# A Nanobody Against a FeoA-Like Domain

How can one binder satisfy both exposed hydrocarbon and a cluster of negative charges? Nonpolar side chains favor burial, while carboxylates are costly to strip of water without polar partners. This site, on a ferrous iron transporter FeoA-like domain-containing protein from Eubacteriales, presents both.

Target sequence: MNLLNGVIGNEYIVLNINVDENIGRRLQALGLTNGTRVKILNNKKSGSIIFKVRGTRLAIGKKIAEGILVSEEE

Starting nanobody: EVQLVESGGGLVQAGGSLGLSCSASGLTSSIRISGWYRQAPGKQREFVARILNNGNTKYADTVKGRFTISRDNAKNTVYLQMNSLKPEDTAVYYCSSITIYGNRYWGQGTLVTVSS

Folding the sequences together gives this model.
Amino acid sequence: MNLLNGVIGNEYIVLNINVDENIGRRLQALGLTNGTRVKILNNKKSGSIIFKVRGTRLAIGKKIAEGILVSEEE
Amino acid sequence: EVQLVESGGGLVQAGGSLGLSCSASGLTSSIRISGWYRQAPGKQREFVARILNNGNTKYADTVKGRFTISRDNAKNTVYLQMNSLKPEDTAVYYCSSITIYGNRYWGQGTLVTVSS
């Protein structure tokens, strides 16, 4: 599954980040790396996906979220 | 493609300990998540423990404090140390992995029987 389909309040593990190279580097610098846990804070279809990683809140667009492959924790 | 083989199952008395191993082969560098599940007769398969490549772990509440998952990256092997075993821990234990592509793989299972 990808981050766009994340459920509010659930945690996920980042499996792979397939986004534009420059965007990917910026996300990694903010703590979004492979194997990292993320928690979905807000996920409305018509807006940004807001999630927490390593204590930091991030907001990303739908296109970027589609490129982030995740798994449920179990 | 990833292939998983469990070992270490057997018969053990309540209160005893048992160590399980899961050997991975094939495209093992693609594995992101490794874990253990179990299925008792007539019950649904349930989560036991998982470990991430960065070492982070998670346990089911029913085994927390008694079971320990660990990983030897050099041997591509994941372990489950089971202590203070109870008859309720009797099940077929399955190793599982999830790759960077989102594919889940399963071992064939190893039977653990805990007698009172």
């Amino acid at each position: 599954m990808n981050l766009l389909n994340g459920v509010i309040g659930n945690e996920y593990i980042v499996l792979n980040i397939n986004v534009d190279e420059n965007i990917g580097r910026r996300l990694q610098a903010l703590g979004l790396t492979n194997g990292t846990r993320v928690k979905i804070l807000n996920n409305k279809k018509s807006g940004s996906i807001i999630f927490k990683v390593r204590g930091t809140r991030l907001a990303i667009g739908k296109k970027i979220a589609e490129g982030i492959l995740v798994s449920e924790e179990e | 493609e990833v292939q998983l083989v469990e070992s270490g199952g057997g018969l053990v008395q309540a209160g005893g300990s048992l160590g399980l191993s899961c050997s991975a082969s094939g495209l093992t560098s693609s594995i992101r998540i490794s874990g253990w599940y179990r299925q008792a007769p007539g019950k649904q398969r349930e989560f036991v423990a998982r470990i991430l490549n960065n070492g982070n772990t998670k346990y089911a509440d029913t085994v927390k404090g008694r079971f320990t998952i660990s990983r030897d990256n050099a041997k591509n092997t994941v372990y489950l140390q089971m202590n203070s075993l109870k008859p309720e821990d009797t099940a077929v234990y399955y190793c599982s992995s999830i790759t960077i592509y989102g594919n889940r793989y399963w071992g064939q299972g190893t039977l653990v029987t805990v007698s009172s």

All structures and outcomes here are computed, so statements about binding reflect interface scores and not experiments. Numbering is sequential along each chain, with no antibody scheme applied.

The target displays Ile13, Leu15 and Asn16 on a strand and ends in Glu72, Glu73 and Glu74. Substitutions are always in the binder, and each mutant is built from and compared with the incumbent, the best design so far.

## L52Y

Leu52, in CDR2, rests against the target's Ile13. With tyrosine there, predicted binding is much weaker. The mutant has no reliable bound structure; a plausible reading is that the ring is too bulky for this spot.

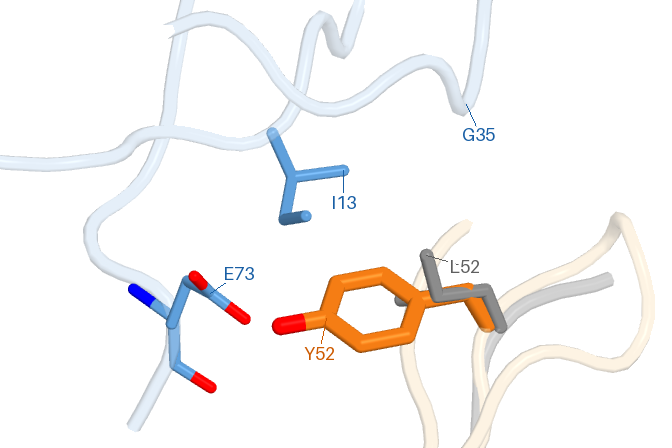
L52Y is overlaid on the earlier pose near Ile13, Gly35 and Glu73, with the old side chain gray, the new one orange and target residues blue. In every panel, a dashed line is a polar contact in that particular model; a bond that most other predictions lack is treated as absent in the text.

## T99S and N103P

In CDR3, Thr99 grazes the target's Leu15, and Asn103 has no lasting contact. The pair is predicted to be deleterious, and the docking becomes uncertain. Contacts explain little here, though removing a β-branch and adding a proline could alter the loop's shape.

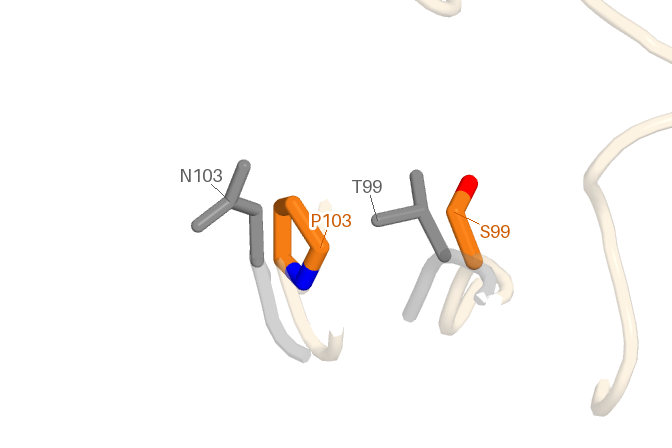
T99S and N103P are shown, with no target residue near enough to draw.

## R32K

Arg32, in CDR1, lies against the target's Leu15 and hydrogen-bonds to its backbone. Lysine is expected to reduce affinity sharply, and no dependable pose emerges. Charge is conserved, so in this arrangement arginine's reach or hydrogen-bonding geometry probably matters.

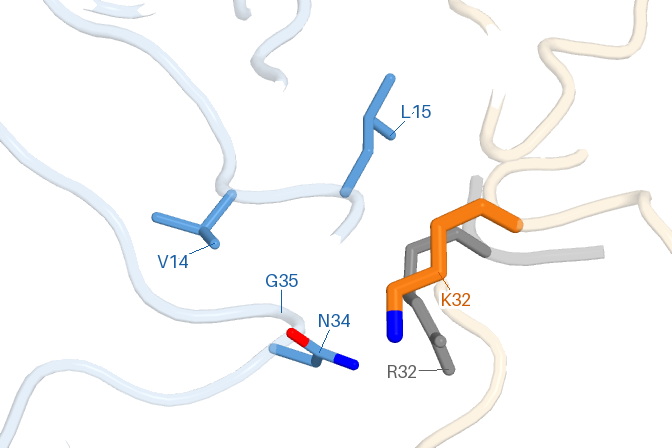
R32K is shown with the target's Val14, Leu15, Asn34 and Gly35.

## R32Y, I33Y and I100F

Arg32 holds the target's Leu15, Ile33 touches both Ile13 and Leu15, and CDR3's Ile100 skims Leu15, Asn16 and Leu69. The triple mutant is inferior by the score, and its placement is unresolved. Three aromatic rings may crowd the strand, but their effects cannot be separated.

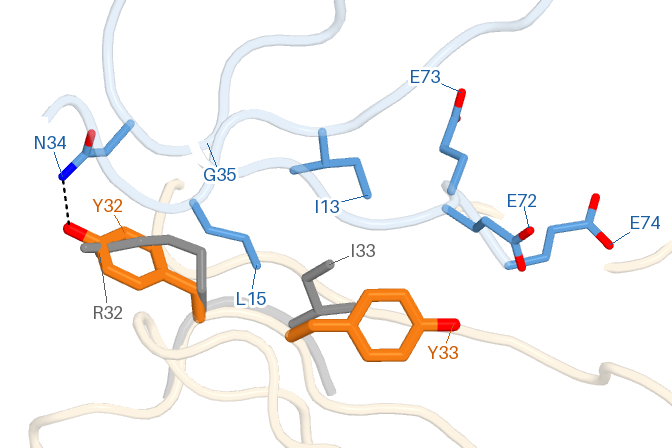
R32Y and I33Y appear among target residues including Ile13, Leu15 and Glu72 to Glu74.

## I33N, I98F and G102T

Ile33 and CDR3's Ile98 both meet the target's Leu15, with Ile33 also covering Ile13; Gly102 brushes Leu15 and Leu69. The modelled interaction gets far weaker, leaving no trustworthy complex. Lost nonpolar contact at 33, extra bulk at 98 or a stiffer backbone at 102 could each contribute.

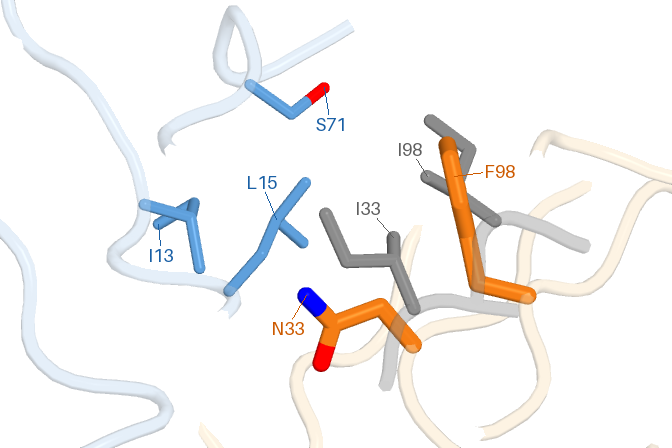
I33N and I98F are overlaid on the earlier pose beside the target's Ile13, Leu15 and Ser71.

## N53I

Asn53, in CDR2, makes no consistent contact with the target. Isoleucine is predicted to be beneficial, and this mutant becomes the incumbent.

Ile53 settles against the target's Asn34 and Gly35. Contacts with the target's Glu74 also change: the binder's Tyr37 gains a hydrogen bond, Arg104 gains a salt bridge, and Lys58 trades its salt bridge for a hydrogen bond to that residue's backbone. The benefit may come from the added packing, this rearrangement or both.

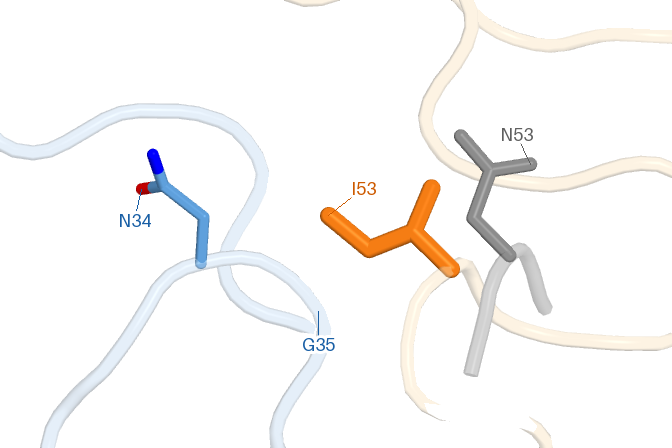
N53I is shown beside the target's Asn34 and Gly35.

## R32V, I33K and Y101V

Arg32 now touches the target's Asn34 as well as Leu15, Ile33 covers Ile13 and Leu15, and CDR3's Tyr101 grazes Leu69. Predicted binding is much stronger, and all three substitutions carry forward.

The pose shifts. Val32 keeps contact with Leu15 without the backbone hydrogen bond, while Val101 has no regular partner. Lys33 lies along Leu15, hydrogen-bonds to the target's Ser71 and to the backbone of Glu72 and Glu74, and forms a salt bridge with Glu72. The binder's Arg104 also pairs with Glu72, although Tyr37 loses its hydrogen bond and Ile53 leaves Gly35.

Lysine plausibly suits this boundary because its methylene chain can touch a nonpolar surface while its ammonium group reaches the acidic tail. Still, no substitution here is tested alone.

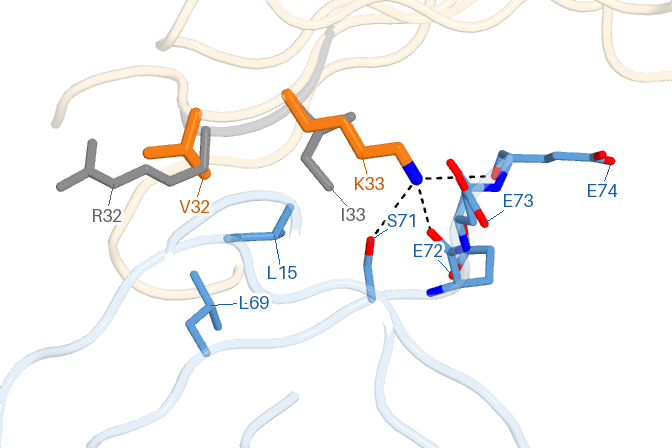
I33K and R32V are shown near the target's Leu15, Ser71 and Glu72 to Glu74, with the old binder overlaid on the new pose.

## K33N, K58Y and G102V

Lys33 bridges the target's Leu15 and acidic tail. CDR2's Lys58 lies against Glu73 and Glu74, close to the target's like-charged Arg37, and Gly102 skims Leu69. This mutant is far inferior by the score and cannot be placed with confidence. Removing two positive charges opposite three glutamates is a likely cause.

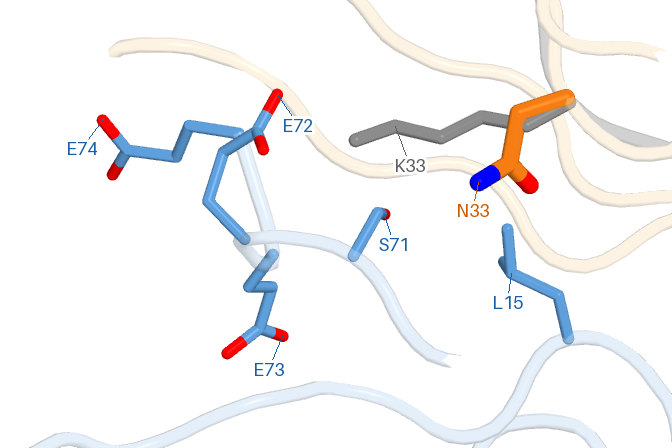
K33N is overlaid on the earlier pose near the target's Leu15, Ser71 and Glu72 to Glu74.

## R50K, I100E and G102Y

CDR2's Arg50 binds the target's Glu73 through a salt bridge and a backbone hydrogen bond. Ile100 rests on Asn16, and Gly102 lightly meets Leu69. The combination is expected to reduce affinity greatly, and its binding geometry is unclear. Lysine may not reproduce arginine's double contact, though the added acid or ring could also be responsible.

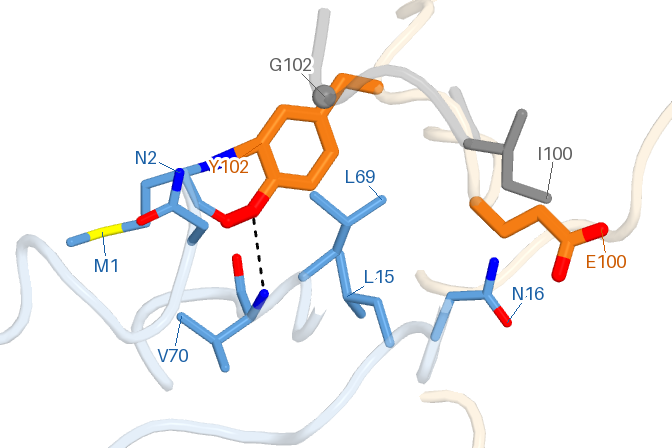
G102Y and I100E are shown among target residues including Leu15, Asn16 and Leu69.

## I98M

Ile98 sits against the target's Leu15. Methionine is predicted to be strongly deleterious. Met98 still touches Leu15 and also reaches Ser71, so the contacts do not explain the loss. Perhaps a compact, branched side chain fits better than a long, flexible one.

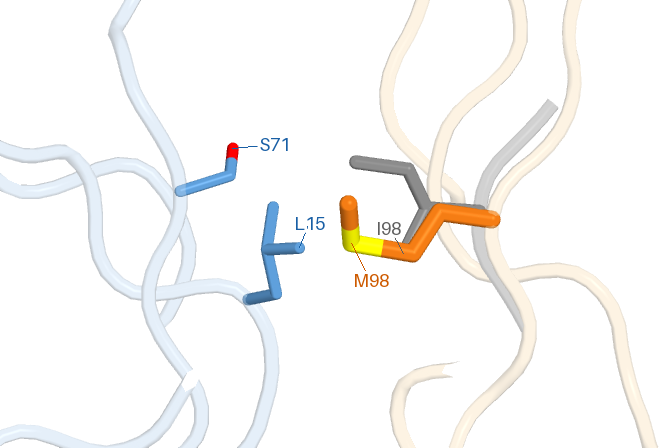
I98M is shown with the target's Leu15 and Ser71.

## K33H and R50K

Lys33 forms a salt bridge with the target's Glu72 and Arg50 with Glu73, and both also bond to the tail's backbone. The modelled interaction gets much weaker, with no settled pose. Histidine is short and mostly uncharged at neutral pH, and lysine offers fewer hydrogen-bond donors than arginine, so both attachments may suffer.

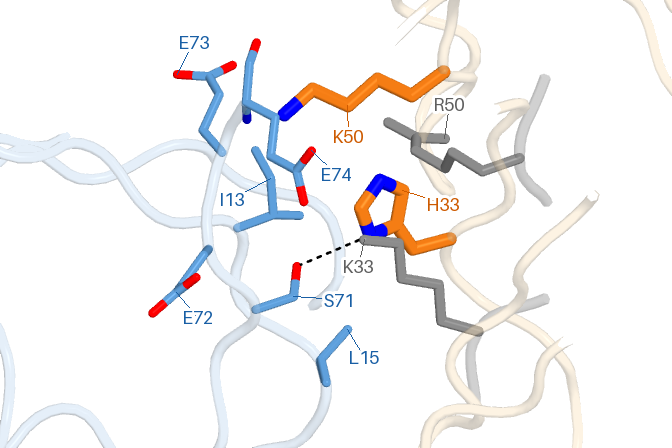
K33H and R50K appear near target residues including Ser71 and Glu72 to Glu74.

## V32R, K33I and I100M

Val32 touches the target's Leu15, Lys33 engages Leu15, Ser71 and the tail, and Ile100 meets Asn16. Predicted binding is far weaker, and the orientation is uncertain. Isoleucine cannot make Lys33's polar side-chain contacts, which may account for the loss.

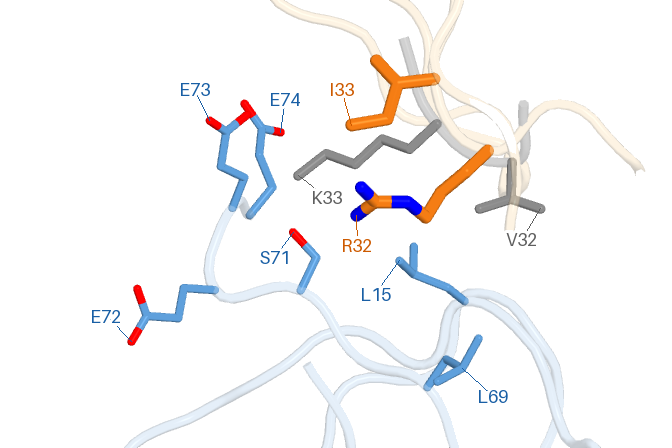
K33I and V32R are shown with the target's Leu15, Leu69, Ser71 and Glu72 to Glu74.

## R50G, N54F and K58A

Arg50 pairs with the target's Glu73, Lys58 lies against Glu73 and Glu74, and CDR2's Asn54 brushes Asn34. The mutant is markedly inferior by the score and yields no credible complex. Stripping two basic side chains from the tail is the likeliest reason, though Phe54 may contribute.

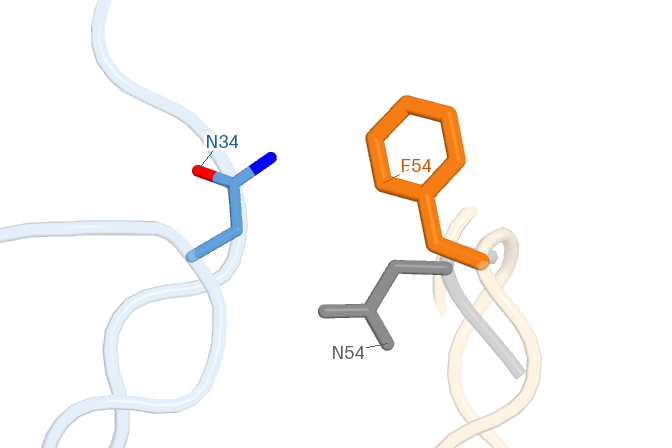
N54F is overlaid on the earlier pose beside the target's Asn34.

## V32R and K33I

These substitutions restore the starting CDR1, replacing Val32 on the target's Leu15 and Lys33 at the tail. They are expected to reduce affinity substantially, and the docking is again unreliable. I100M is therefore not needed to explain the earlier loss. Since Val101 remains, the gain from R32V, I33K and Y101V appears to depend on the CDR1 pair, though its two members are not separated.

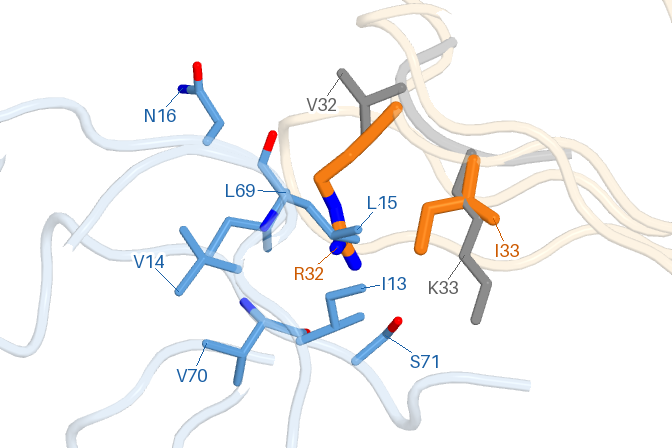
K33I and V32R are overlaid on the earlier pose near target residues including Ile13, Leu15 and Ser71.

## L52V and I100Q

Leu52 contacts the target's Ile13, and Ile100 contacts Asn16. The pair is expected to enhance affinity, giving a new incumbent.

Both positions keep their partners as the pose shifts. The binder's Asn54 gains a hydrogen bond to the backbone of Gly35, and Lys58 gains a salt bridge with Glu74. Lys58 also moves away from the target's Arg37, while Arg50 approaches it and Lys33 leaves Leu15. A smaller residue at 52 may let CDR2 settle closer, consistent with the tyrosine result, and glutamine may suit polar Asn16. Neither effect is isolated.

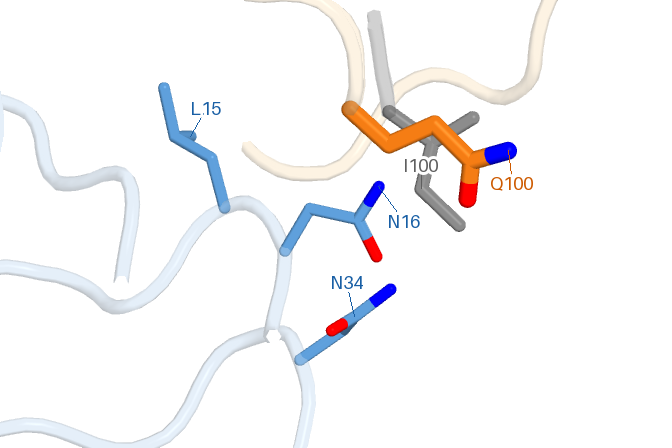
I100Q is shown near the target's Leu15, Asn16 and Asn34, with the old binder overlaid on the new pose.

## V32L, K33R and K58Y

Val32 touches the target's Leu15, Lys33 bonds to the backbone of Glu72 and Glu74, and Lys58 forms salt bridges with Glu73 and Glu74. The set is predicted to be highly deleterious, with no well-defined pose. Tyrosine cannot preserve those salt bridges, and the larger CDR1 residues may fit poorly.

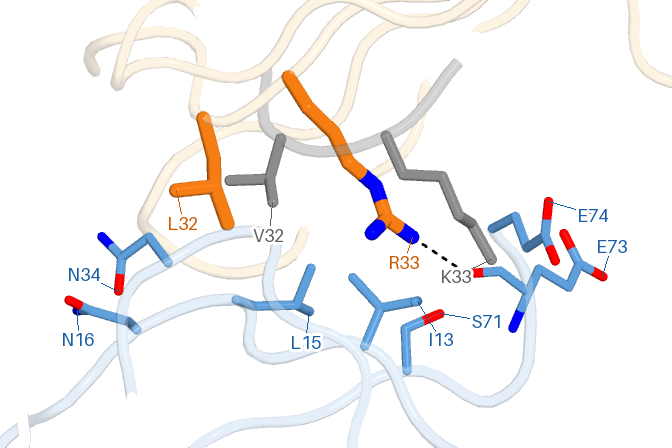
V32L and K33R appear among target residues including Leu15, Ser71, Glu73 and Glu74.

## What this target wants

The best design carries R32V, I33K, L52V, N53I, I100Q and Y101V. Its interface is modelled with confidence, and its predicted binding is much stronger than the starting nanobody's.

Final sequence: EVQLVESGGGLVQAGGSLGLSCSASGLTSSIVKSGWYRQAPGKQREFVARIVINGNTKYADTVKGRFTISRDNAKNTVYLQMNSLKPEDTAVYYCSSITQVGNRYWGQGTLVTVSS

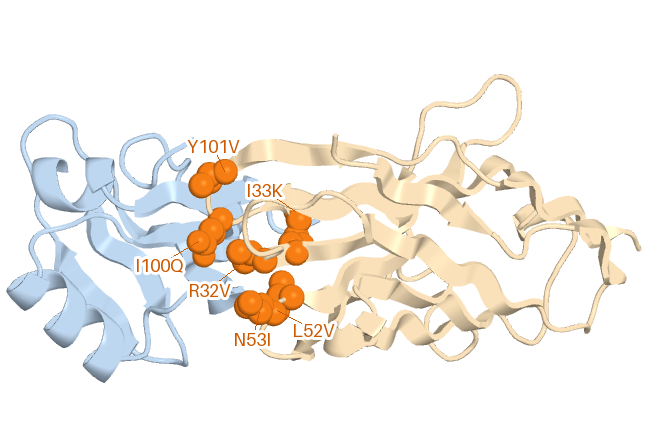
The final complex has the target in pale blue, the binder in pale orange and the changed side chains as orange spheres.

On the target's strand, the predictions favor compact aliphatic side chains: Val32 and Ile98 against Leu15, and Val52 against Ile13. At the edges, they accommodate Gln100 beside Asn16 and Asn54 at the backbone of Gly35. Isoleucine is favored over asparagine at 53, although its direct contacts do not persist in the final model.

At the target's acidic tail, they favor basic side chains: Lys33 for the backbone of Glu72 and Glu74, Arg50 for Glu73, and Lys58 for Glu73 and Glu74. The binder's framework residues Tyr37 and Phe47 add packing against Glu74.

The predictions disfavor tyrosine at 52 and methionine at 98. Every mutant that replaces Lys33, Arg50 or Lys58 also scores far worse, even when the charge is kept, although each of those carries more than one substitution.